# Designing a minibinder against UPF0102 protein CODIS_00140

The target is UPF0102 protein CODIS_00140, from Gammaproteobacteria.

Target sequence: MIAKHLEYGQQAEQQALDFLQSRGLRLQERNFRCKTGEIDLVMRDAGTLVFVEVRFRQSNDFGRALETVTASKQRKLLATANRYIQMKRIDSACRFDIVALNGSGSTPMEWIKNAIQIAW

Starting binder sequence: MSVQEFIIDLLKLMDGEESEKLIEAIEEGDPEIMKILEKMKKYKDFSEINRGLQQLFTIIIERLKKQQ

Structure prediction before any mutation:
Amino acid sequence: MIAKHLEYGQQAEQQALDFLQSRGLRLQERNFRCKTGEIDLVMRDAGTLVFVEVRFRQSNDFGRALETVTASKQRKLLATANRYIQMKRIDSACRFDIVALNGSGSTPMEWIKNAIQIAW
Amino acid sequence: MSVQEFIIDLLKLMDGEESEKLIEAIEEGDPEIMKILEKMKKYKDFSEINRGLQQLFTIIIERLKKQQ
């Protein structure tokens, strides 16, 4: 069971990577990890650095998969991304995208650019 | 939560010398740092907030270089 879930996640990540590359993005790094969390894909969209979270769902309920990321999760994602930025000395524009895949058949992938919104 | 509180919490998660120095500057009310934080009050998305953070870190990194 655990190995099967890892296999789905790896398949979804590869599908997201292939999709983004077909849209002209270039891969910089996969599976960046630090103490605050991890980033599935780090890509370049021309001069913009793009952090990507890949979401895989076995349900067809696309609306529920787009529910807001918690404030705590947002802070961890932002911290993880900025950790990458500082370590790699990135000085370009950056954004954070979500690629959501549905696990049933030929269901389309959804690419949400600049998907993380902060509520002060 | 204010922008200042959110940014301090974020910096504590990131850890490291630059983050610690930036926290100190924010807590001391450093004018250059606070000017950027004031602009960030209007920001809502990752791209905008990250640009503000890059500006803040640039200031701190340059200050640390001058100390050497």

Every structure and outcome here comes from computation, and none from measurement.

## Binder helix 4 and the loop before it

Is the target predicted to be bound less tightly after the paired binder replacements D45P and F57M?

Result: Yes, less tightly, so the starting design remains the incumbent, our best so far. Asp45, in the binder loop before helix 4, rests against target Asn114 and hydrogen-bonds to it, whereas proline only grazes target Ile116. On helix 4, Phe57 lies against target Gln86, which methionine hardly reaches. Proline's rigid backbone may suit this loop poorly, but we cannot divide the blame between replacements made together.

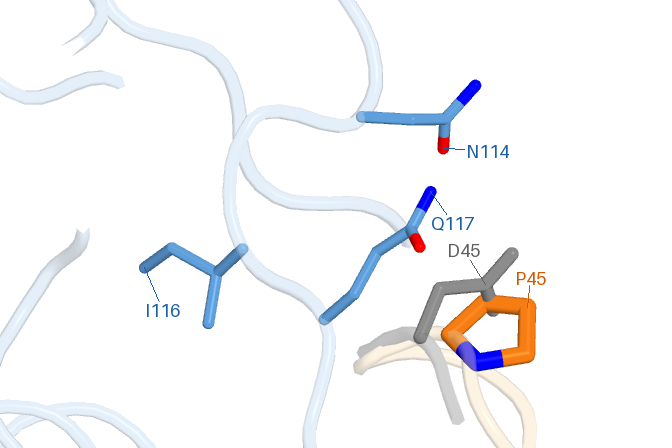
D45P is shown with target Asn114, Ile116 and Gln117, with the old side chain gray, the new one orange and the target's residues blue. These views use one predicted model apiece and draw its polar contacts as dashes; some don't hold up in repeat predictions, and the text doesn't count them.

Suppose we drop the variant carrying F46V and F57T. Would we miss a better predicted binder?

Result: No, drop it; predicted binding declines. Phe46, on binder helix 4, nestles among target Phe51, Leu78, Ala81, Cys94, Arg95 and Phe96, and forms a backbone hydrogen bond with target Ile116. Valine keeps only Leu78 and Phe96, while binder Thr57 has no lasting contact. Valine may be too small for this largely hydrophobic pocket, although its effect is not isolated.

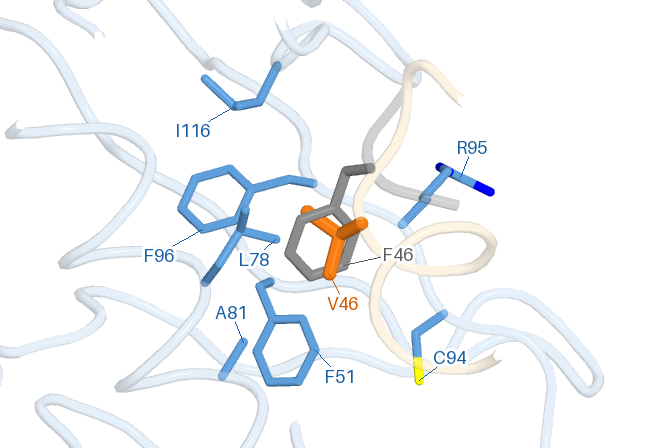
F46V is shown with target Phe51, Leu78, Ala81, Cys94, Arg95, Phe96 and Ile116.

Is modelled binding to the target diminished in the Q54R variant?

Result: No; it is predicted to be enhanced, and this variant becomes the incumbent. Gln54, on binder helix 4, only brushes target Ile85, Ile90, Ser92 and Cys94. Arginine lies along Ile85 and hydrogen-bonds to the backbone of Ile90 and Ser92. Its length probably helps, offering a nonpolar stem to the target helix and hydrogen-bond donors to the loop beyond. Elsewhere, binder Phe6 and Asp9 gain contact with target Gln74 and Arg75 respectively, while binder Phe57 leaves target Gln86.

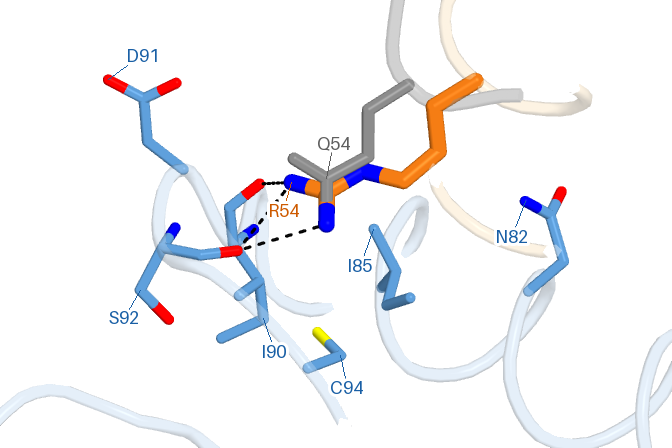
Q54R is shown with target Asn82, Ile85, Ile90, Asp91, Ser92 and Cys94.

## Binder helix 1 and the target's helical face

Can you tell me whether the F6L variant loses or gains predicted affinity relative to the incumbent?

Result: It loses predicted affinity and is set aside. Phe6, on binder helix 1, spans target Gln74, Arg75, Leu78, Ile118 and Trp120. Leucine keeps Arg75, Ile118 and Trp120 but lets go of the others. Both side chains are hydrophobic, so shape may be the issue, with a short, branched chain fitting less comfortably than a flat ring.

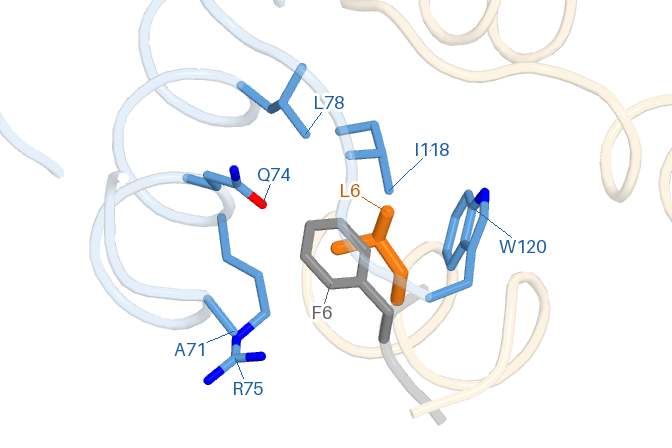
F6L is shown with target Ala71, Gln74, Arg75, Leu78, Ile118 and Trp120.

Should we expect the target to be bound less tightly after M1L and F6Q?

Result: Yes, the prediction is for looser binding, and neither replacement is kept. Met1, at the binder's tip, skims target Arg75 and Trp120, while leucine finds no stable partner. Binder Gln6 hydrogen-bonds to Arg75 and still meets Trp120, but lacks the ring's contacts with target Gln74, Leu78 and Ile118. A polar amide may be a poor cover for this greasy patch, though M1L could also contribute.

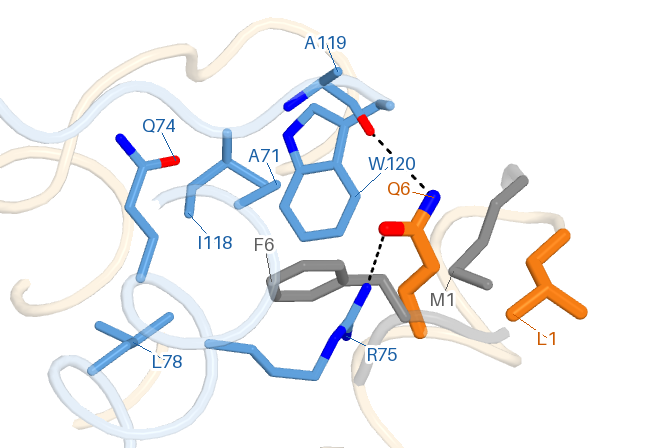
F6Q and M1L are shown with target residues including Gln74, Arg75, Leu78, Ile118 and Trp120.

If we leave L13R off the panel, do we pass up a better predicted binder?

Result: No, leave it off; computed binding declines. Leu13, on binder helix 1, leans against target Arg75 and Lys76, whose long carbon stems can accommodate a nonpolar neighbour. Arginine touches target Ala79 but brings its positive charge close to Arg75, and binder Asp9 and Leu10 both lose their hold on that residue. Repulsion is a likely cause. A new salt bridge between binder Arg54 and target Asp91 does not rescue the variant.

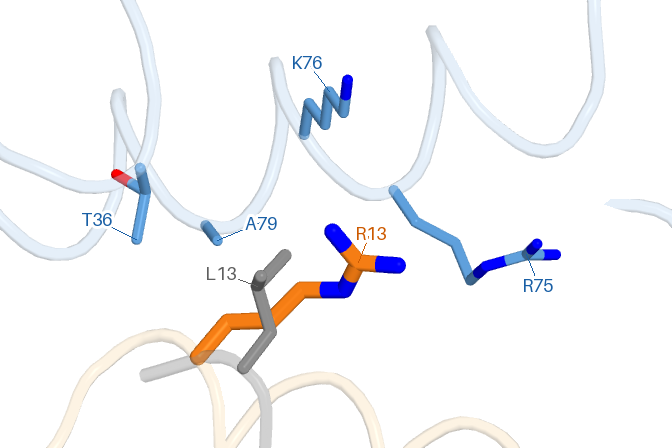
L13R is shown with target Thr36, Arg75, Lys76 and Ala79.

## The hydrophobic centre and its borders

Is computed binding diminished in the variant combining K44R and F46I?

Result: No; predicted binding is enhanced, and both replacements join Q54R in the incumbent. Binder loop position 44 keeps its backbone hydrogen bond with target Ile118. On helix 4, Ile46 gives up target Phe51, Ala81 and Arg95, retains Leu78 and Phe96, and now fits against Gln74, Leu77, Ile116 and Ile118, with the backbone bond to Ile116 intact.

The neighbours adjust too: binder Asp45 meets target Gln117, and binder Ser47 hydrogen-bonds to target Asn114 and the backbone of Phe96. The whole segment may be seated better, but neither replacement can claim the credit alone.

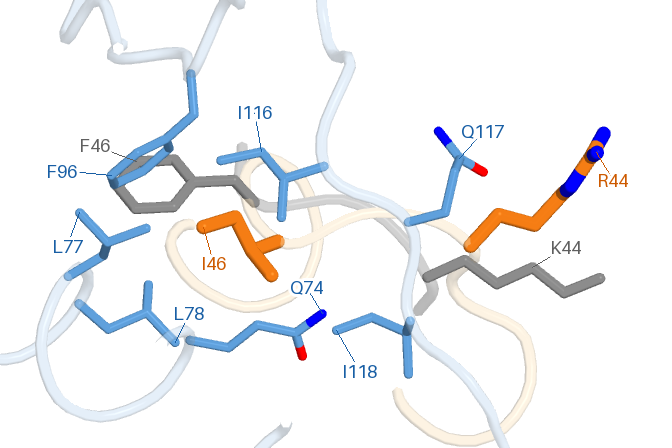
F46I and K44R are shown with target Gln74, Leu77, Leu78, Phe96, Ile116, Gln117 and Ile118.

Who can say whether L10P loses or gains modelled affinity against the incumbent?

Result: It loses a great deal of modelled affinity and is discarded. Leu10, within binder helix 1, sits against target Arg75, Leu78 and Ala79. With proline, the binder cannot be placed reliably on the target, so there are no new contacts to read. Proline lacks the backbone hydrogen a helix needs, and it probably disrupts this one.

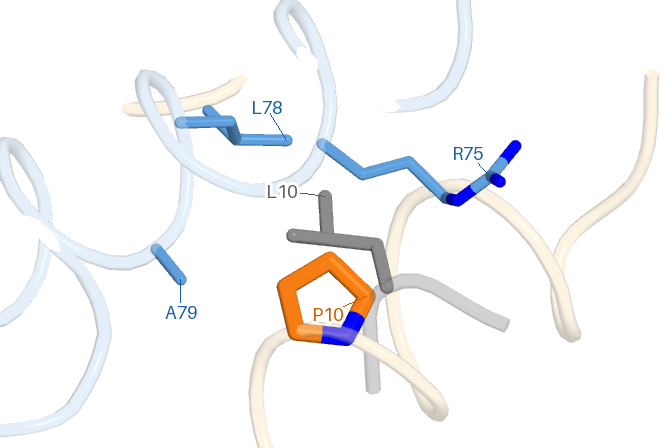
L10P is shown with target Arg75, Leu78 and Ala79.

Will the target be held less tightly, by prediction, after R44L?

Result: Yes, the predicted hold is far weaker, so Arg44 stays. This binder loop position makes the same backbone hydrogen bond with target Ile118 either way, so its own contacts do not explain the drop. Among other shifts, binder Asp45 loses target Gln117 and binder Ile46 loses target Leu77. Perhaps a long, charged side chain supports the loop's arrangement better than leucine does.

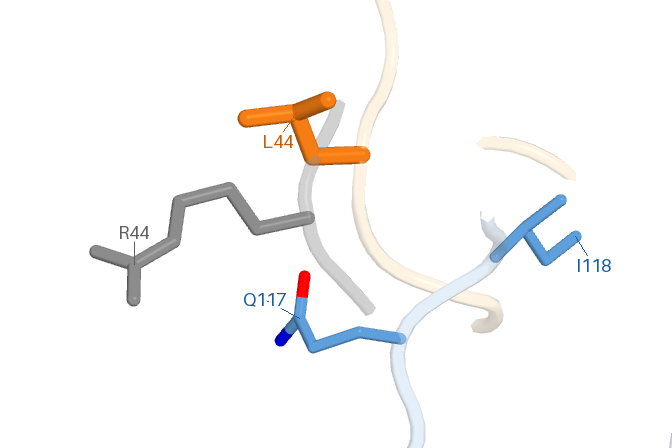
R44L is shown with target Gln117 and Ile118.

Would dropping R54W mean overlooking a better predicted binder?

Result: No, drop it; predicted binding falls steeply. Arg54, on binder helix 4, lies along target Ile85 and bonds to the backbone of target Ile90 and Ser92, whereas tryptophan makes no sustained contact. Size alone seems insufficient here, since a stiff, bulky ring is unlikely to reproduce arginine's flexible reach and hydrogen bonding.

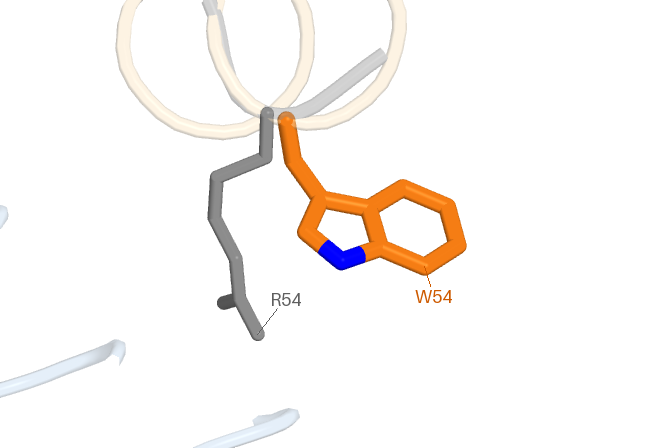
R54W is shown with the old binder laid onto the new pose, and no target residue close enough to be drawn.

Is expected binding to the target diminished in the V3F variant?

Result: Yes, it is predicted to be greatly diminished, and the incumbent stands. Val3, early in binder helix 1, touches target Trp120, and so does phenylalanine. However, binder Phe6 loses target Ala71 and Gln74, and binder Arg44 takes over from Asp45 against target Gln117. The larger ring may nudge its neighbours out of place, though the contact at position 3 does not itself show why.

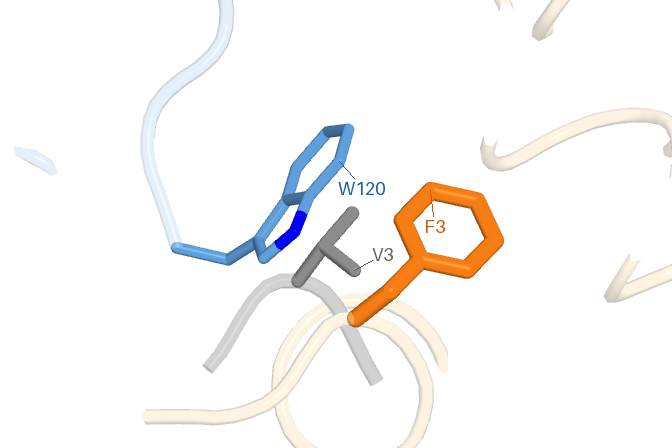
V3F is shown with target Trp120.

Would you say the L10V variant loses or gains predicted affinity relative to the incumbent?

Result: It gains predicted affinity and becomes the new incumbent. On binder helix 1, valine meets target Arg75, Leu78 and Ala79 just as leucine does. Binder Met1 gains target Trp120 and binder Met14 gains target Asn82, while binder Phe6 and Ile46 shed some contacts. A smaller side chain may let the helices settle together differently, but the contacts offer no clear explanation.

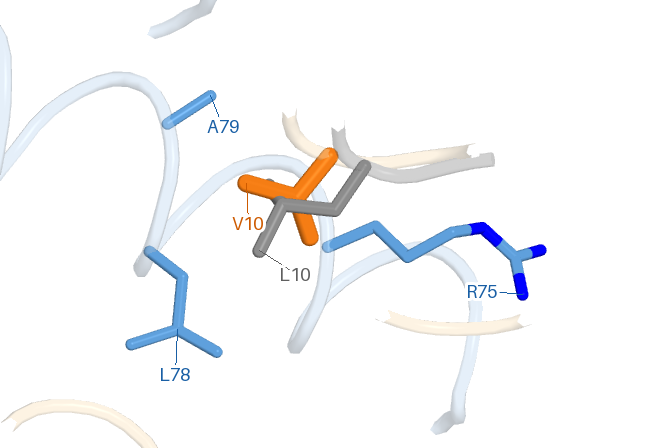
L10V is shown with target Arg75, Leu78 and Ala79.

## Along the target's C-terminal tail

Is the target expected to be bound less tightly after I49L?

Result: No, about equally tightly in the prediction, so the incumbent keeps Ile49. On binder helix 4, both isoleucine and leucine rest against target Ile118 and Trp120. They match in size and hydrophobic character, and this patch appears to tolerate the difference in branching.

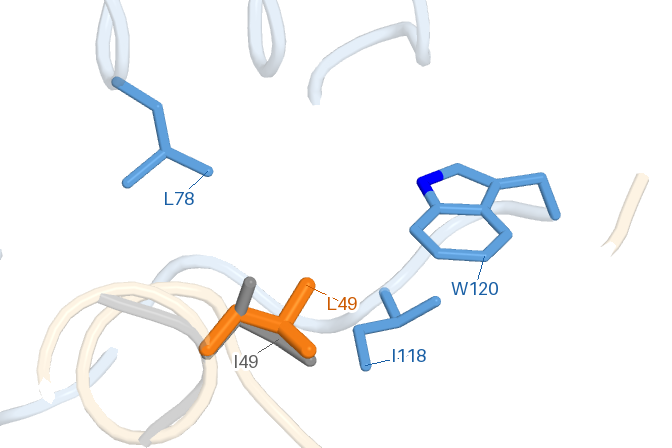
I49L is shown with target Leu78, Ile118 and Trp120.

Say we strike D45S from the panel. Is a better predicted binder lost?

Result: No, it is predicted to bind about the same, and Asp45 stays. In the incumbent, this binder loop residue leans on target Gln117, while serine makes only glancing contact with target Ile116, Gln117 and Ile118. Neither the negative charge nor the closer contact seems essential in this setting.

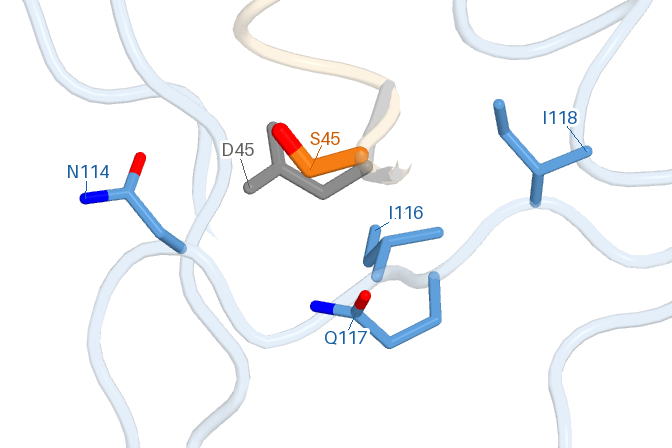
D45S is shown with target Asn114, Ile116, Gln117 and Ile118.

Is modelled binding diminished in the I46T variant?

Result: Yes, modelled binding is sharply diminished, and the variant is rejected. Ile46, on binder helix 4, contacts target Gln74, Leu78, Phe96 and Ile116. Threonine trades Gln74 for target Ile118 and keeps the backbone bond to Ile116, so the contacts look similar. Yet it brings a smaller side chain and a hydroxyl into a hydrophobic pocket, which is probably costly. Binder Ser47 also loses its hydrogen bond to the backbone of target Phe96.

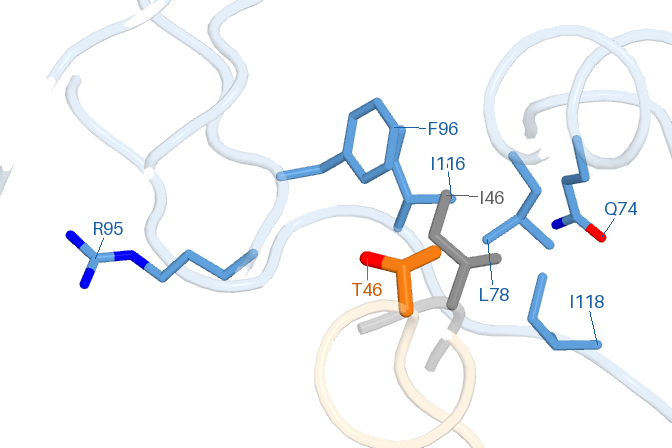
I46T is shown with target Gln74, Leu78, Arg95, Phe96, Ile116 and Ile118.

Could someone tell me whether M1L, on its own, loses or gains computed affinity?

Result: Neither gain nor loss of any note is predicted, so Met1 remains. At the binder's tip, either side chain now lies against target Trp120, and both offer nonpolar surface to its ring. This suggests that F6Q is the costly member of the earlier pair, although the incumbent has changed since then.

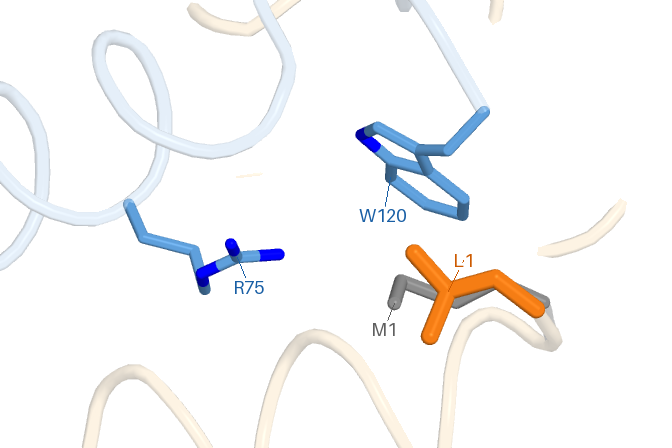
M1L is shown with target Arg75 and Trp120.

Will the predicted grip on the target loosen after F6M?

Result: No, it is predicted to be about as tight, and the incumbent retains Phe6. On binder helix 1, the ring contacts target Gln74, Arg75, Leu78 and Trp120, while methionine contacts target Arg75, Ile118 and Trp120. Leucine has those same partners in the earlier, weaker-ranked F6L variant, so contacts alone do not explain the difference. Methionine's longer, flexible chain may adapt better, or the intervening replacements may matter.

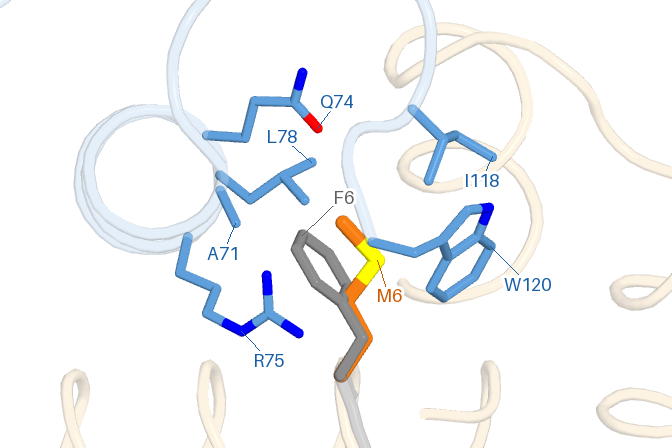
F6M is shown with target Ala71, Gln74, Arg75, Leu78, Ile118 and Trp120.

Would we miss a better predicted binder by dropping the variant with D45N and L53V?

Result: No, expected binding is about the same, and neither replacement is carried forward. In the binder loop, Asn45 exchanges aspartate's contact with target Gln117 for contact with target Asn114 and hydrogen bonds to the backbone of Asn114 and Ile116. On helix 4, leucine and valine at position 53 both merely graze target Asn82. The new hydrogen bonds may only replace bonds to water, or the replacements may offset each other.

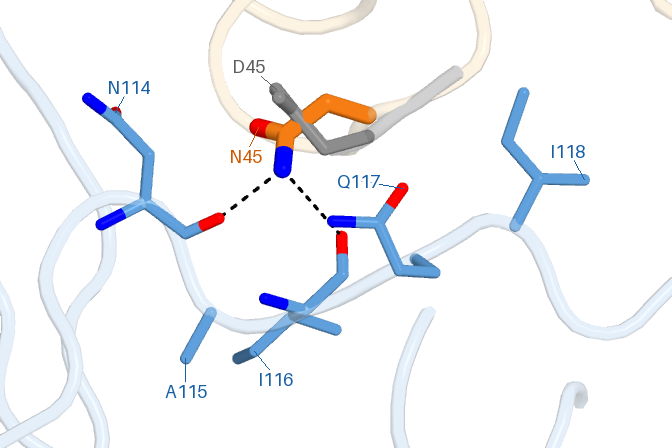
D45N is shown with target Asn114, Ala115, Ile116, Gln117 and Ile118.

## The interface as a whole

The best design overall carries L10V, K44R, F46I and Q54R, and is predicted to bind far better than the starting design.

Final binder sequence: MSVQEFIIDVLKLMDGEESEKLIEAIEEGDPEIMKILEKMKKYRDISEINRGLRQLFTIIIERLKKQQ

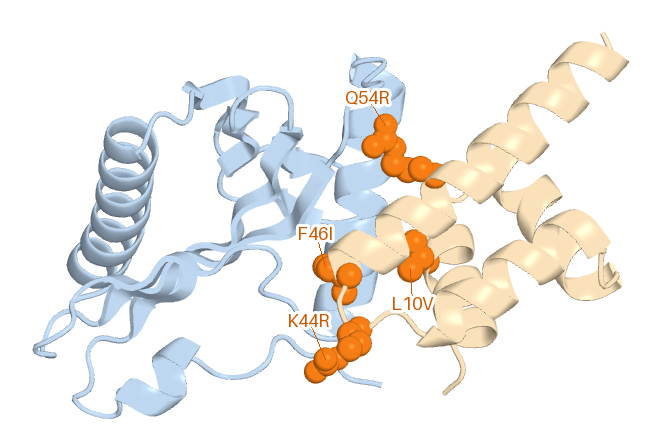
The whole final complex is shown with the target pale blue, the binder pale orange and the side chains that differ from the start as orange spheres.

What, then, does this target want from a binder? At the centre, the predictions favor a substantial hydrophobic side chain at binder position 46, facing target Leu78, Phe96 and Ile116. Ile46 paired with Arg44 fares best, with their backbones hydrogen-bonded to target Ile116 and Ile118. At binder position 54 they favor arginine, which reaches the backbone of target Ile90 and Ser92.

Along binder helix 1, they favor nonpolar side chains of the appropriate size: valine at 3 beside target Trp120, phenylalanine or methionine at 6, valine at 10 against the target helix, and leucine at 13 beside target Arg75 and Lys76. Binder positions 1 and 49 accept leucine, and 45 accepts small polar residues.

The predictions argue against proline at binder position 10, and possibly at 45. They also disfavor threonine at 46, leucine at 44, leucine and probably glutamine at 6, a bulky ring at 3 or 54, and a positive charge at 13 next to target Arg75.